# An antibody against a phage head-tail joining protein

Charged groups that enter an interface give up water and need polar partners in return, while hydrophobic groups need a close-fitting cover. The site considered here, on a head-tail joining protein from an unclassified Caudoviricetes phage, posed both problems: its strands and an adjoining loop displayed glutamates and arginines among aliphatic and aromatic side chains.

Target sequence, possibly a single domain: MAQEEFYLPGNLTGIATSGQFNGPEEDSEASVIYEHERCVAAWLEYTLENEGVSTTRRIQILPQPRNALSHSILPAGAKYRLIANVGNRGFFRGRIIY

Starting antibody Fv: VH: EVQLVESGGGLVQPGGSLRLSCAASGFTFSEYIMSWVRQAPGKGLEWVSVIYVSGDTYYADSVKGRFTISRHNSKNTLYLQMNSLRAEDTAVYYCARSYLSMDVWGQGTTVTVSS VL: DIVMTQSPSFLSASVGDRVTITCRASQGISKYLAWYQQKPGKAPKLLIYAASFLESGVPSRFSGSGSGTEFTLTISSLQPEDFATYYCQQDGSDDTWTFGQGTKLEIK

The predicted pose of the binder on its target:
């Protein structure tokens, strides 16, 4: 299984984003295994390019107690990042396993 | 190399106090949840306390009001202040880093509470 | 507090056996369960997190399953180095991280 690790520290503006990463080479089911403090919302965002047209979608990750788990099918050929609304002194951290 | 090294264990009388330290290295200490777990001789693991990145703390009922977890992020050190010690607090005390679960443990330090 | 009950408390088995240890939570914890291995005189070692995911460096003969209140750890073919005590632990609550009582696995 491939995996991607992420860490999104909270800040005064409340919005944090990860760097981009390439997802799977084929459409794949994924597990997002995460922990957080003071996170009110999070998403896995991806962008597909098709014939010069860029489409952006967000998969919601429900902010749950520590070690919450979320499943998604990740489309092949997209660029991915995590976005979280994380309060100051909080964080959103974990792994994407696909 | 990620390491945790506990210190400060020893022999203490009932009602006494002791402060445990856990020195962390090989990772960005301030970004991790840290905890204490103890194990009485011949017994199982017992979670003691946790300190979150936010600074929030929680305790097992058996130690609430007597033990205090704290951290000094610039010194990469976790602490456990133990007051009003009882014989049943006799154990090996481990510190642990949490990343999704307790993925790194120290070697433990022994606390003996005895007359 | 969430009480974690392991079964059995003691298990005798031979090298090559398939071994299953169960852990039951007193209330639902979704998949927020970890398994640890501990050998005498050593610190515990994380085996499984989030009920079913292997920690890095853990042999593939270990597997975990379950959700809600019932969880299992399986060793598909027991090796000599697997004789140890095994603990489950819940972290589905922010304010308690309780362990099961442990399962001691000994050579038959």
């Amino acid at each position: 299984m491939a995996q991607e690790e992420f860490y999104l520290p909270g800040n005064l503006t409340g919005i944090a984003t990860s760097g981009q990463f390439n997802g799977p080479e084929e459409d794949s089911e994924a597990s997002v295994i995460y922990e957080h403090e003071r996170c009110v919302a999070a998403w896995l965002e991806y962008t597909l390019e098709n014939e010069g047209v860029s489409t952006t979608r967000r998969i919601q990750i429900l902010p749950q107690p520590r070690n919450a788990l979320s499943h998604s099918i990740l489309p092949a050929g997209a660029k991915y990042r995590l976005i979280a609304n994380v309060g100051n002194r909080g964080f959103f951290r974990g792994r994407i396993i696909y | 190399e990620v390491q945790l090294v506990e210190s400060g264990g020893g022999l203490v009388q009932p009602g006494g106090s002791l402060r445990l330290s856990c020195a962390a290295s090989g990772f960005t200490f301030s970004e991790y949840i840290m905890s204490w777990v103890r194990q009485a001789p011949g017994k199982g693991l017992e979670w003691v306390s946790v300190i979150y990145v936010s600074g929030d703390t929680y305790y097992a009922d058996s130690v609430k009001g007597r033990f205090t977890i704290s951290r000094h992020n610039s010194k990469n050190t976790l602490y456990l202040q133990m007051n009003s010690l009882r014989a049943e607090d006799t154990a090996v005390y481990y510190c642990a880093r949490s990343y999704l679960s307790m993925d790194v443990w120290g070697q433990g330090t022994t606390v003996t509470v005895s007359s | 507090d969430i009480v974690m009950t392991q079964s059995p408390s003691f298990l005798s088995a031979s090298v090559g056996d398939r071994v299953t240890i169960t852990c039951r939570a007193s209330q639902g914890i979704s998949k927020y369960l970890a398994w640890y291995q501990q050998k005498p005189g050593k610190a515990p070692k994380l085996l499984i997190y989030a009920a079913s995911f292997l920690e890095s460096g853990v042999p593939s003969r270990f597997s975990g399953s379950g959700s809600g209140t019932e969880f299992t750890l399986t060793i598909s073919s027991l090796q000599p180095e697997d004789f140890a005590t095994y603990y489950c632990q819940q972290d589905g609550s922010d304010d308690t991280w309780t362990f099961g009582q442990g399962t001691k696995l000994e050579i038959k």

All structures and binding changes described here were computed predictions, not experimental observations. Antibody residues carry H: or L: for the heavy or light chain and are numbered sequentially along each; target residues have no prefix. Each design was made from the running best, initially the starting antibody.

## 1. H:Tyr32→Asn + H:Leu100→Tyr + L:Gly92→Val

H:Tyr32 lay against Arg93, and L:Gly92 had no steady contact. H:Leu100, in CDR-H3, nestled among Ile33, Tyr34, Glu35 and Arg95, with a backbone hydrogen bond to Glu35. Under these mutations, the predicted interface became far weaker. No reliable pose emerged, and the loss could not be assigned to any one change.

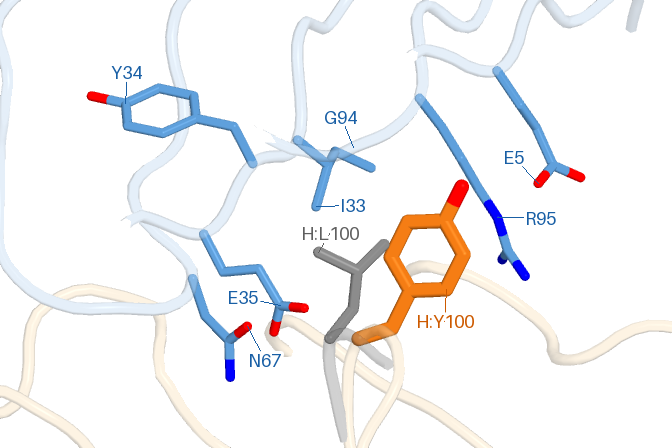
H:Leu100→Tyr overlaid on the earlier pose near Ile33, Glu35 and Arg95, with the old side chain gray, the new orange and target residues blue. The close-ups each come from a single predicted structure, whose polar contacts are dashed; the text follows the consensus of the predictions, so the two can differ.

## 2. L:Ala50→Val

L:Ala50, in CDR-L2, only grazed Ile33. Valine seemed binding-neutral in the model and was not kept. It packed against Ile33, but a hydrogen bond from H:Ser98 to Arg66 disappeared, perhaps offsetting that gain.

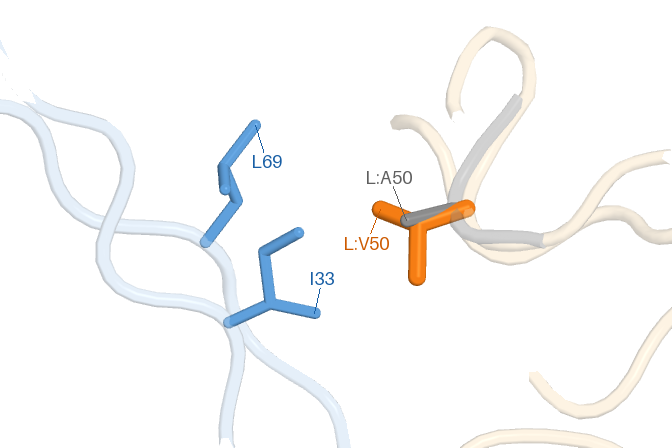
L:Ala50→Val beside Ile33 and Leu69.

## 3. H:Glu31→Tyr

H:Glu31, in CDR-H1, rested on Tyr7 and held Arg93 through a salt bridge and a backbone hydrogen bond. According to the prediction, the variant bound worse than the running best. Its placement was uncertain, so a poor fit of the bulky ring remained conjecture.

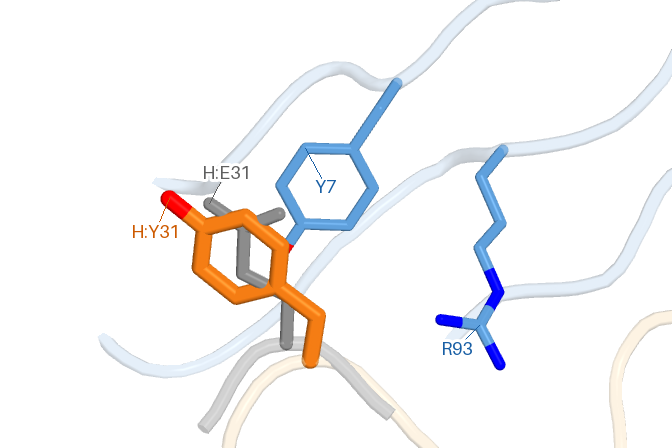
H:Glu31→Tyr beside Tyr7 and Arg93.

## 4. L:Phe53→Leu

L:Phe53, in CDR-L2, covered Ser31, Ile33 and Ile97. With leucine, the computed interface became much weaker, and no dependable pose was found. Leucine is also hydrophobic, so this patch probably needed the ring's broad, flat shape.

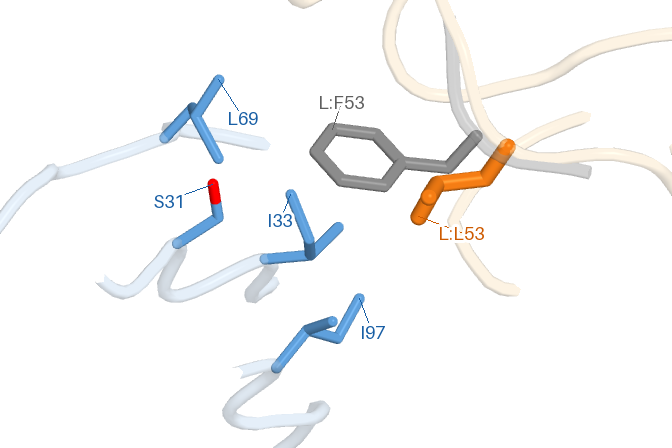
L:Phe53→Leu among Ser31, Ile33, Leu69 and Ile97.

## 5. H:Ser54→Asp + H:Asp56→Thr + L:Phe53→Trp

In CDR-H2, H:Ser54 hydrogen-bonded to Glu37 through both backbone and side chain, while H:Asp56 had no stable partner. L:Phe53 covered the Ile33 patch. The combination seemed to hurt modelled binding badly and left the geometry unresolved. Aspartate may have repelled Glu37, or tryptophan may have been too large; neither was tested alone.

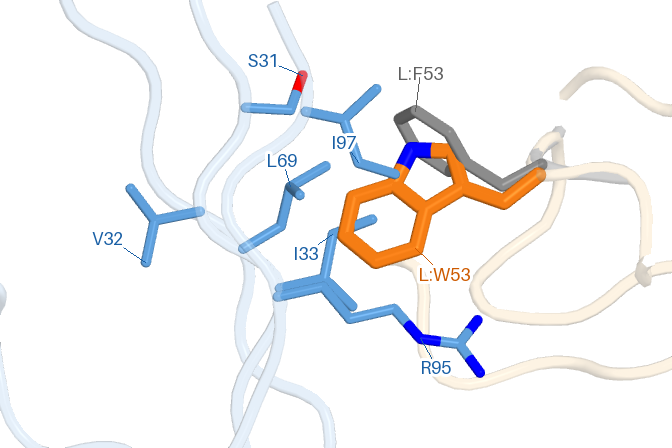
L:Phe53→Trp overlaid on the earlier pose near Ser31, Ile33 and Ile97.

## 6. H:Leu100→Met

H:Leu100 sat against Arg95 and the strand from Ile33 to Glu35. The methionine variant was predicted to bind far worse than the running best and could not be placed with confidence. Since the two residues are similar in size and hydrophobicity, leucine's branched shape probably mattered.

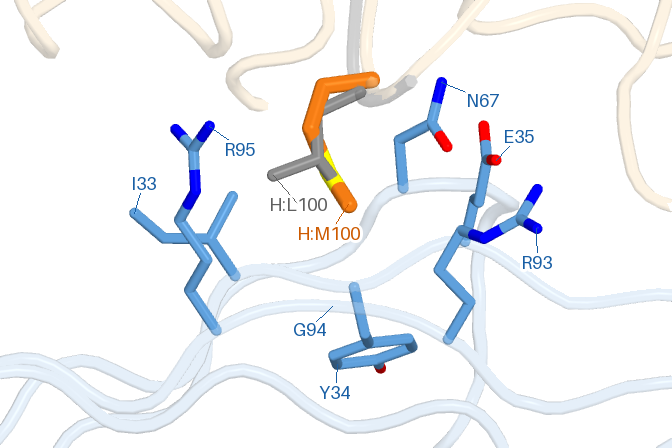
H:Leu100→Met among Ile33, Tyr34, Glu35 and Arg95.

## 7. L:Lys31→Glu

L:Lys31, in CDR-L1, brushed His71. Under this charge reversal, the predicted interface became stronger, and the design became the running best. Glutamate packed against Leu69, while H:Glu31 lost its salt bridge to Arg93. A negative charge may have suited the surroundings better, but the contacts did not clearly explain the gain.

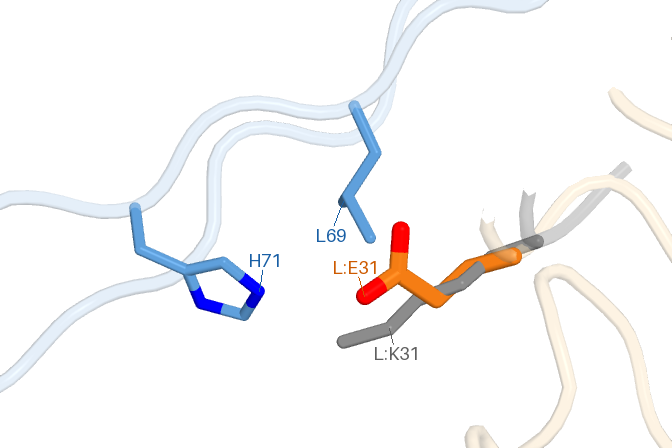
L:Lys31→Glu beside Leu69 and His71.

## 8. H:Ser98→Lys

H:Ser98, in CDR-H3, now made only glancing contact with Glu35 and Arg93. Lysine seemed to help computed binding and was carried forward. It formed a salt bridge with Glu35 and a hydrogen bond to Asn67, and elsewhere H:Ile33 settled against Phe91. The longer side chain probably delivered a complementary charge to a carboxylate that serine scarcely reached.

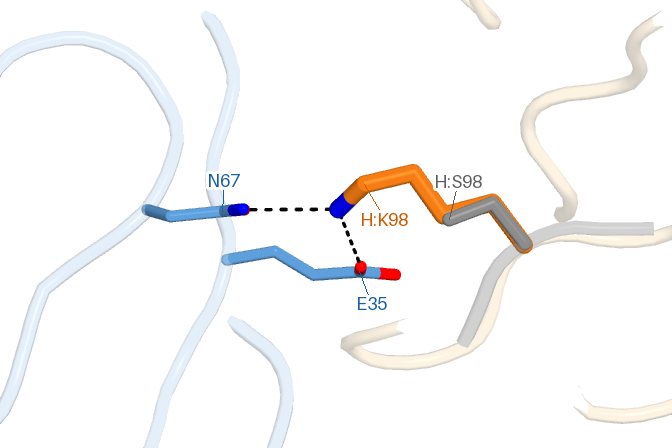
H:Ser98→Lys beside Glu35 and Asn67.

## 9. H:Glu31→Arg

H:Glu31 still touched Tyr7 and made its backbone hydrogen bond to Arg93. According to the prediction, the arginine variant bound about as well as the running best, which stayed unchanged. Both contacts survived, suggesting that charge mattered little here.

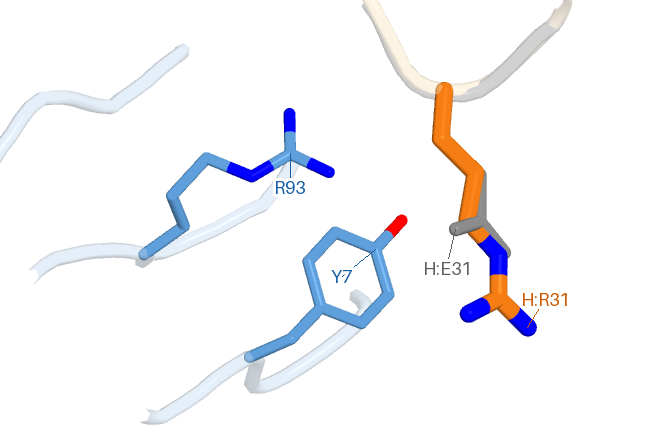
H:Glu31→Arg beside Tyr7 and Arg93.

## 10. L:Tyr49→Asp

The framework residue L:Tyr49 lay against Ile33 and Arg95 and hydrogen-bonded to the latter. With aspartate, the modelled interface became far weaker, with no trustworthy pose. Although its charge complements arginine, aspartate probably lacked the reach and packing surface of tyrosine.

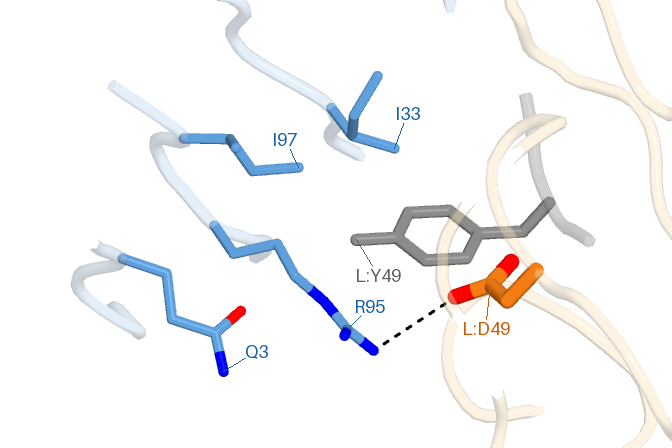
L:Tyr49→Asp among Gln3, Ile33, Arg95 and Ile97.

## 11. H:Glu31→Leu

Leucine replaced the glutamate that contacted Tyr7 and Arg93. It appeared binding-neutral in the prediction and was not adopted. The backbone bond to Arg93 persisted without the Tyr7 packing, as suits an interaction that needs no particular side chain. Elsewhere, contacts gained with His71 and Pro65 may have balanced those lost with Phe91 and Leu69.

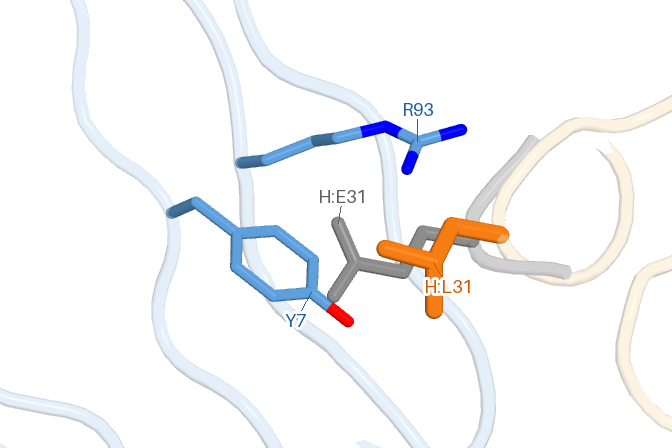
H:Glu31→Leu beside Tyr7 and Arg93.

## 12. H:Asp56→Leu + L:Glu31→Lys + L:Tyr49→Gly

H:Asp56 had no steady partner, L:Glu31 touched Leu69, and L:Tyr49 engaged Ile33 and Arg95. This variant was predicted to bind far worse than the running best. The antibody shifted: L:Lys31 met Ser31 and Ile33, the new leucine and glycine made no lasting contact, and H:Lys98 lost its bond to Asn67. Removing the tyrosine and undoing a favorable mutation could both have contributed.

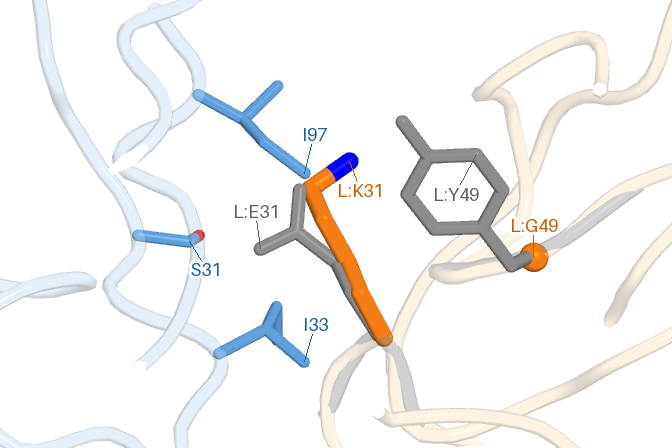
L:Glu31→Lys + L:Tyr49→Gly near Ser31, Ile33 and Ile97, with the old binder laid onto the new pose.

## 13. H:Lys98→Asp + H:Leu100→Tyr + L:Glu31→Lys

H:Lys98 held Glu35 and Asn67, H:Leu100 packed around Ile33 and Arg95, and L:Glu31 rested on Leu69. Under these mutations, the computed interface became much weaker and its arrangement uncertain. Repulsion between aspartate and Glu35, crowding by tyrosine and the restored lysine were all plausible but inseparable causes.

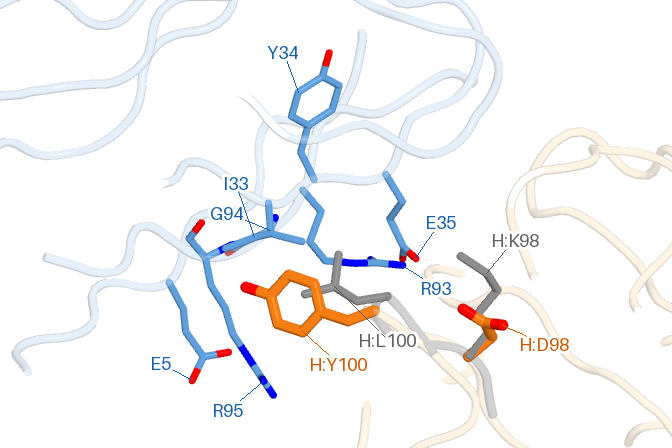
H:Lys98→Asp + H:Leu100→Tyr overlaid on the earlier pose near Ile33, Glu35 and Arg95.

## 14. H:Tyr32→His + L:Tyr49→Thr + L:Phe53→His

H:Tyr32 leaned on Arg93, L:Tyr49 engaged Ile33 and Arg95, and L:Phe53 covered Ser31, Ile33, Leu69 and Ile97. The combination seemed to hurt predicted binding. H:His32 still met Arg93, but L:Thr49 only skimmed Arg95, and L:His53 retained just the isoleucines. Reduced coverage by the light chain was a likely cause, though not an isolated one.

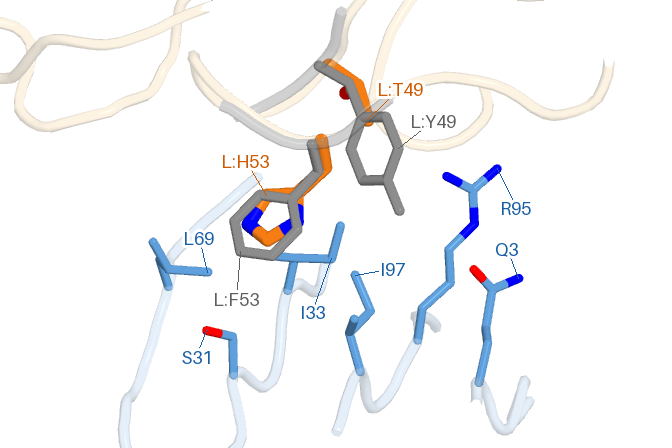
L:Tyr49→Thr + L:Phe53→His among Ser31, Ile33, Leu69, Arg95 and Ile97.

## 15. H:Asp56→Glu + L:Tyr32→Thr + L:Asp94→Glu

H:Asp56 lacked a steady contact, L:Tyr32 lay against Asn67 and Ala68 and hydrogen-bonded to the Asn67 backbone, and L:Asp94 touched Arg66. According to the prediction, this variant bound better than the running best, and all three mutations were kept.

H:Glu56 formed a salt bridge with Arg66, L:Glu94 stayed against that arginine, and L:Thr32 only brushed Asn67 and Ala68. H:Leu100 gained contact with Gly94, while H:Ile33 left Phe91. An extra methylene may have brought the H:Glu56 carboxylate within reach of Arg66, although no single mutation could be credited.

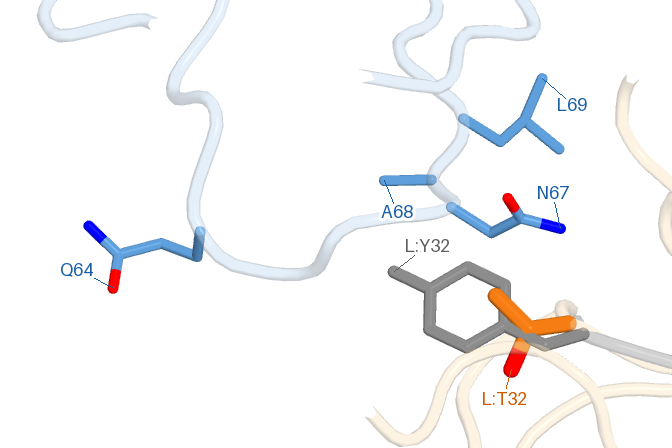
L:Tyr32→Thr near Gln64, Asn67, Ala68 and Leu69.

## 16. L:Gly92→Tyr

L:Gly92, in CDR-L3, now lightly touched Pro65, Arg66 and Asn67. With tyrosine, the modelled interface became neither clearly stronger nor weaker, so glycine stayed. The ring packed against Pro65, but H:Tyr99 lost its packing with Gly94, possibly an even exchange.

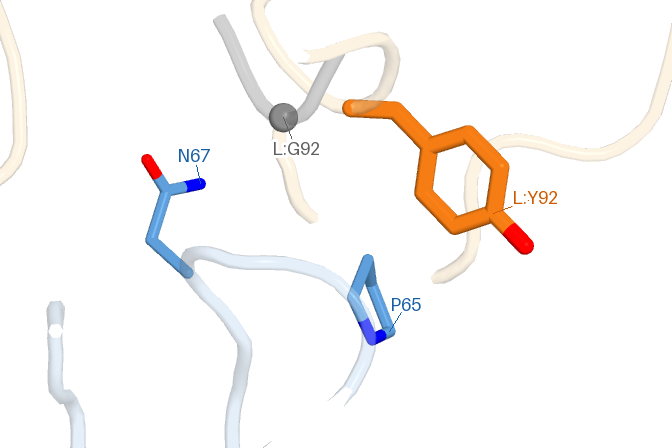
L:Gly92→Tyr beside Pro65 and Asn67.

## 17. L:Ser52→Lys

L:Ser52, in CDR-L2, had no persistent contact with the target. Lysine seemed binding-neutral in the model and was not retained. It found no partner either, presumably remaining in solvent.

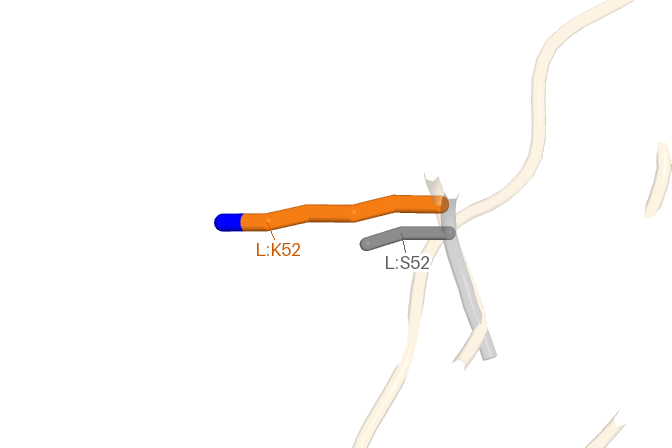
L:Ser52→Lys, with no target residue close enough to draw.

## 18. L:Ser30→Lys

L:Ser30, in CDR-L1, made no steady contact. The lysine variant was predicted to bind much like the running best and did not replace it. Lysine merely grazed Pro65, which offers no opposite charge, and H:Tyr99 lost its packing with Gly94 at no evident cost.

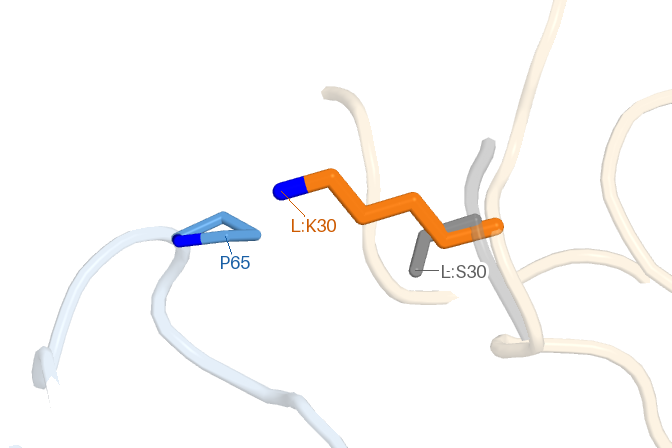
L:Ser30→Lys beside Pro65.

## The resulting antibody

Design 15 was the best overall and was predicted to bind far better than the start, with a confidently modelled interface. It carried H:Asp56→Glu + H:Ser98→Lys + L:Lys31→Glu + L:Tyr32→Thr + L:Asp94→Glu.

Final sequence: VH: EVQLVESGGGLVQPGGSLRLSCAASGFTFSEYIMSWVRQAPGKGLEWVSVIYVSGETYYADSVKGRFTISRHNSKNTLYLQMNSLRAEDTAVYYCARKYLSMDVWGQGTTVTVSS VL: DIVMTQSPSFLSASVGDRVTITCRASQGISETLAWYQQKPGKAPKLLIYAASFLESGVPSRFSGSGSGTEFTLTISSLQPEDFATYYCQQDGSEDTWTFGQGTKLEIK

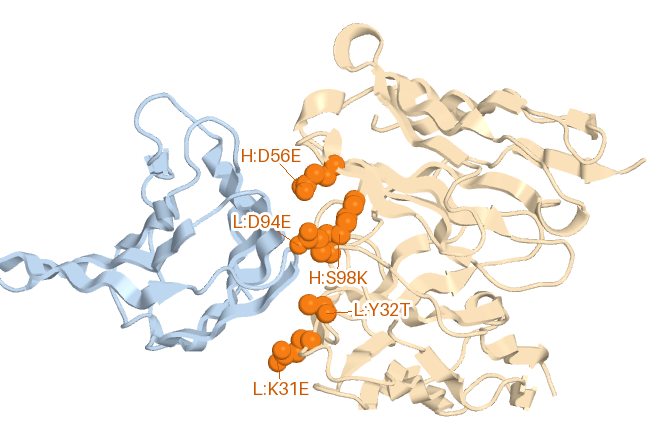
The final complex, with the target pale blue, the antibody pale orange and side chains that differ from the start as orange spheres.

## What the target asked of a binder

Around Ile33 and Arg95, the predictions favored specific shapes: branched H:Leu100, aromatic L:Phe53, and L:Tyr49 with its ring and hydroxyl. Around that core they favored charged side chains long enough to reach their partners, most clearly H:Lys98 opposite Glu35 and, as part of a combination, H:Glu56 opposite Arg66. Beside Leu69, L:Glu31 was preferred to lysine. H:Tyr99 at Glu5 and Arg93, L:Glu55 at Arg95, and the CDR-H2 hydrogen bonds to Glu37 also persisted, though none was tested alone.

The model tolerated arginine or leucine in place of H:Glu31, but not tyrosine, and gained nothing from peripheral lysines. It argued against shortening L:Tyr49 and, less certainly, against acids facing Glu35 or Glu37. Even conservative hydrophobic replacements of H:Leu100 and L:Phe53 carried large predicted penalties.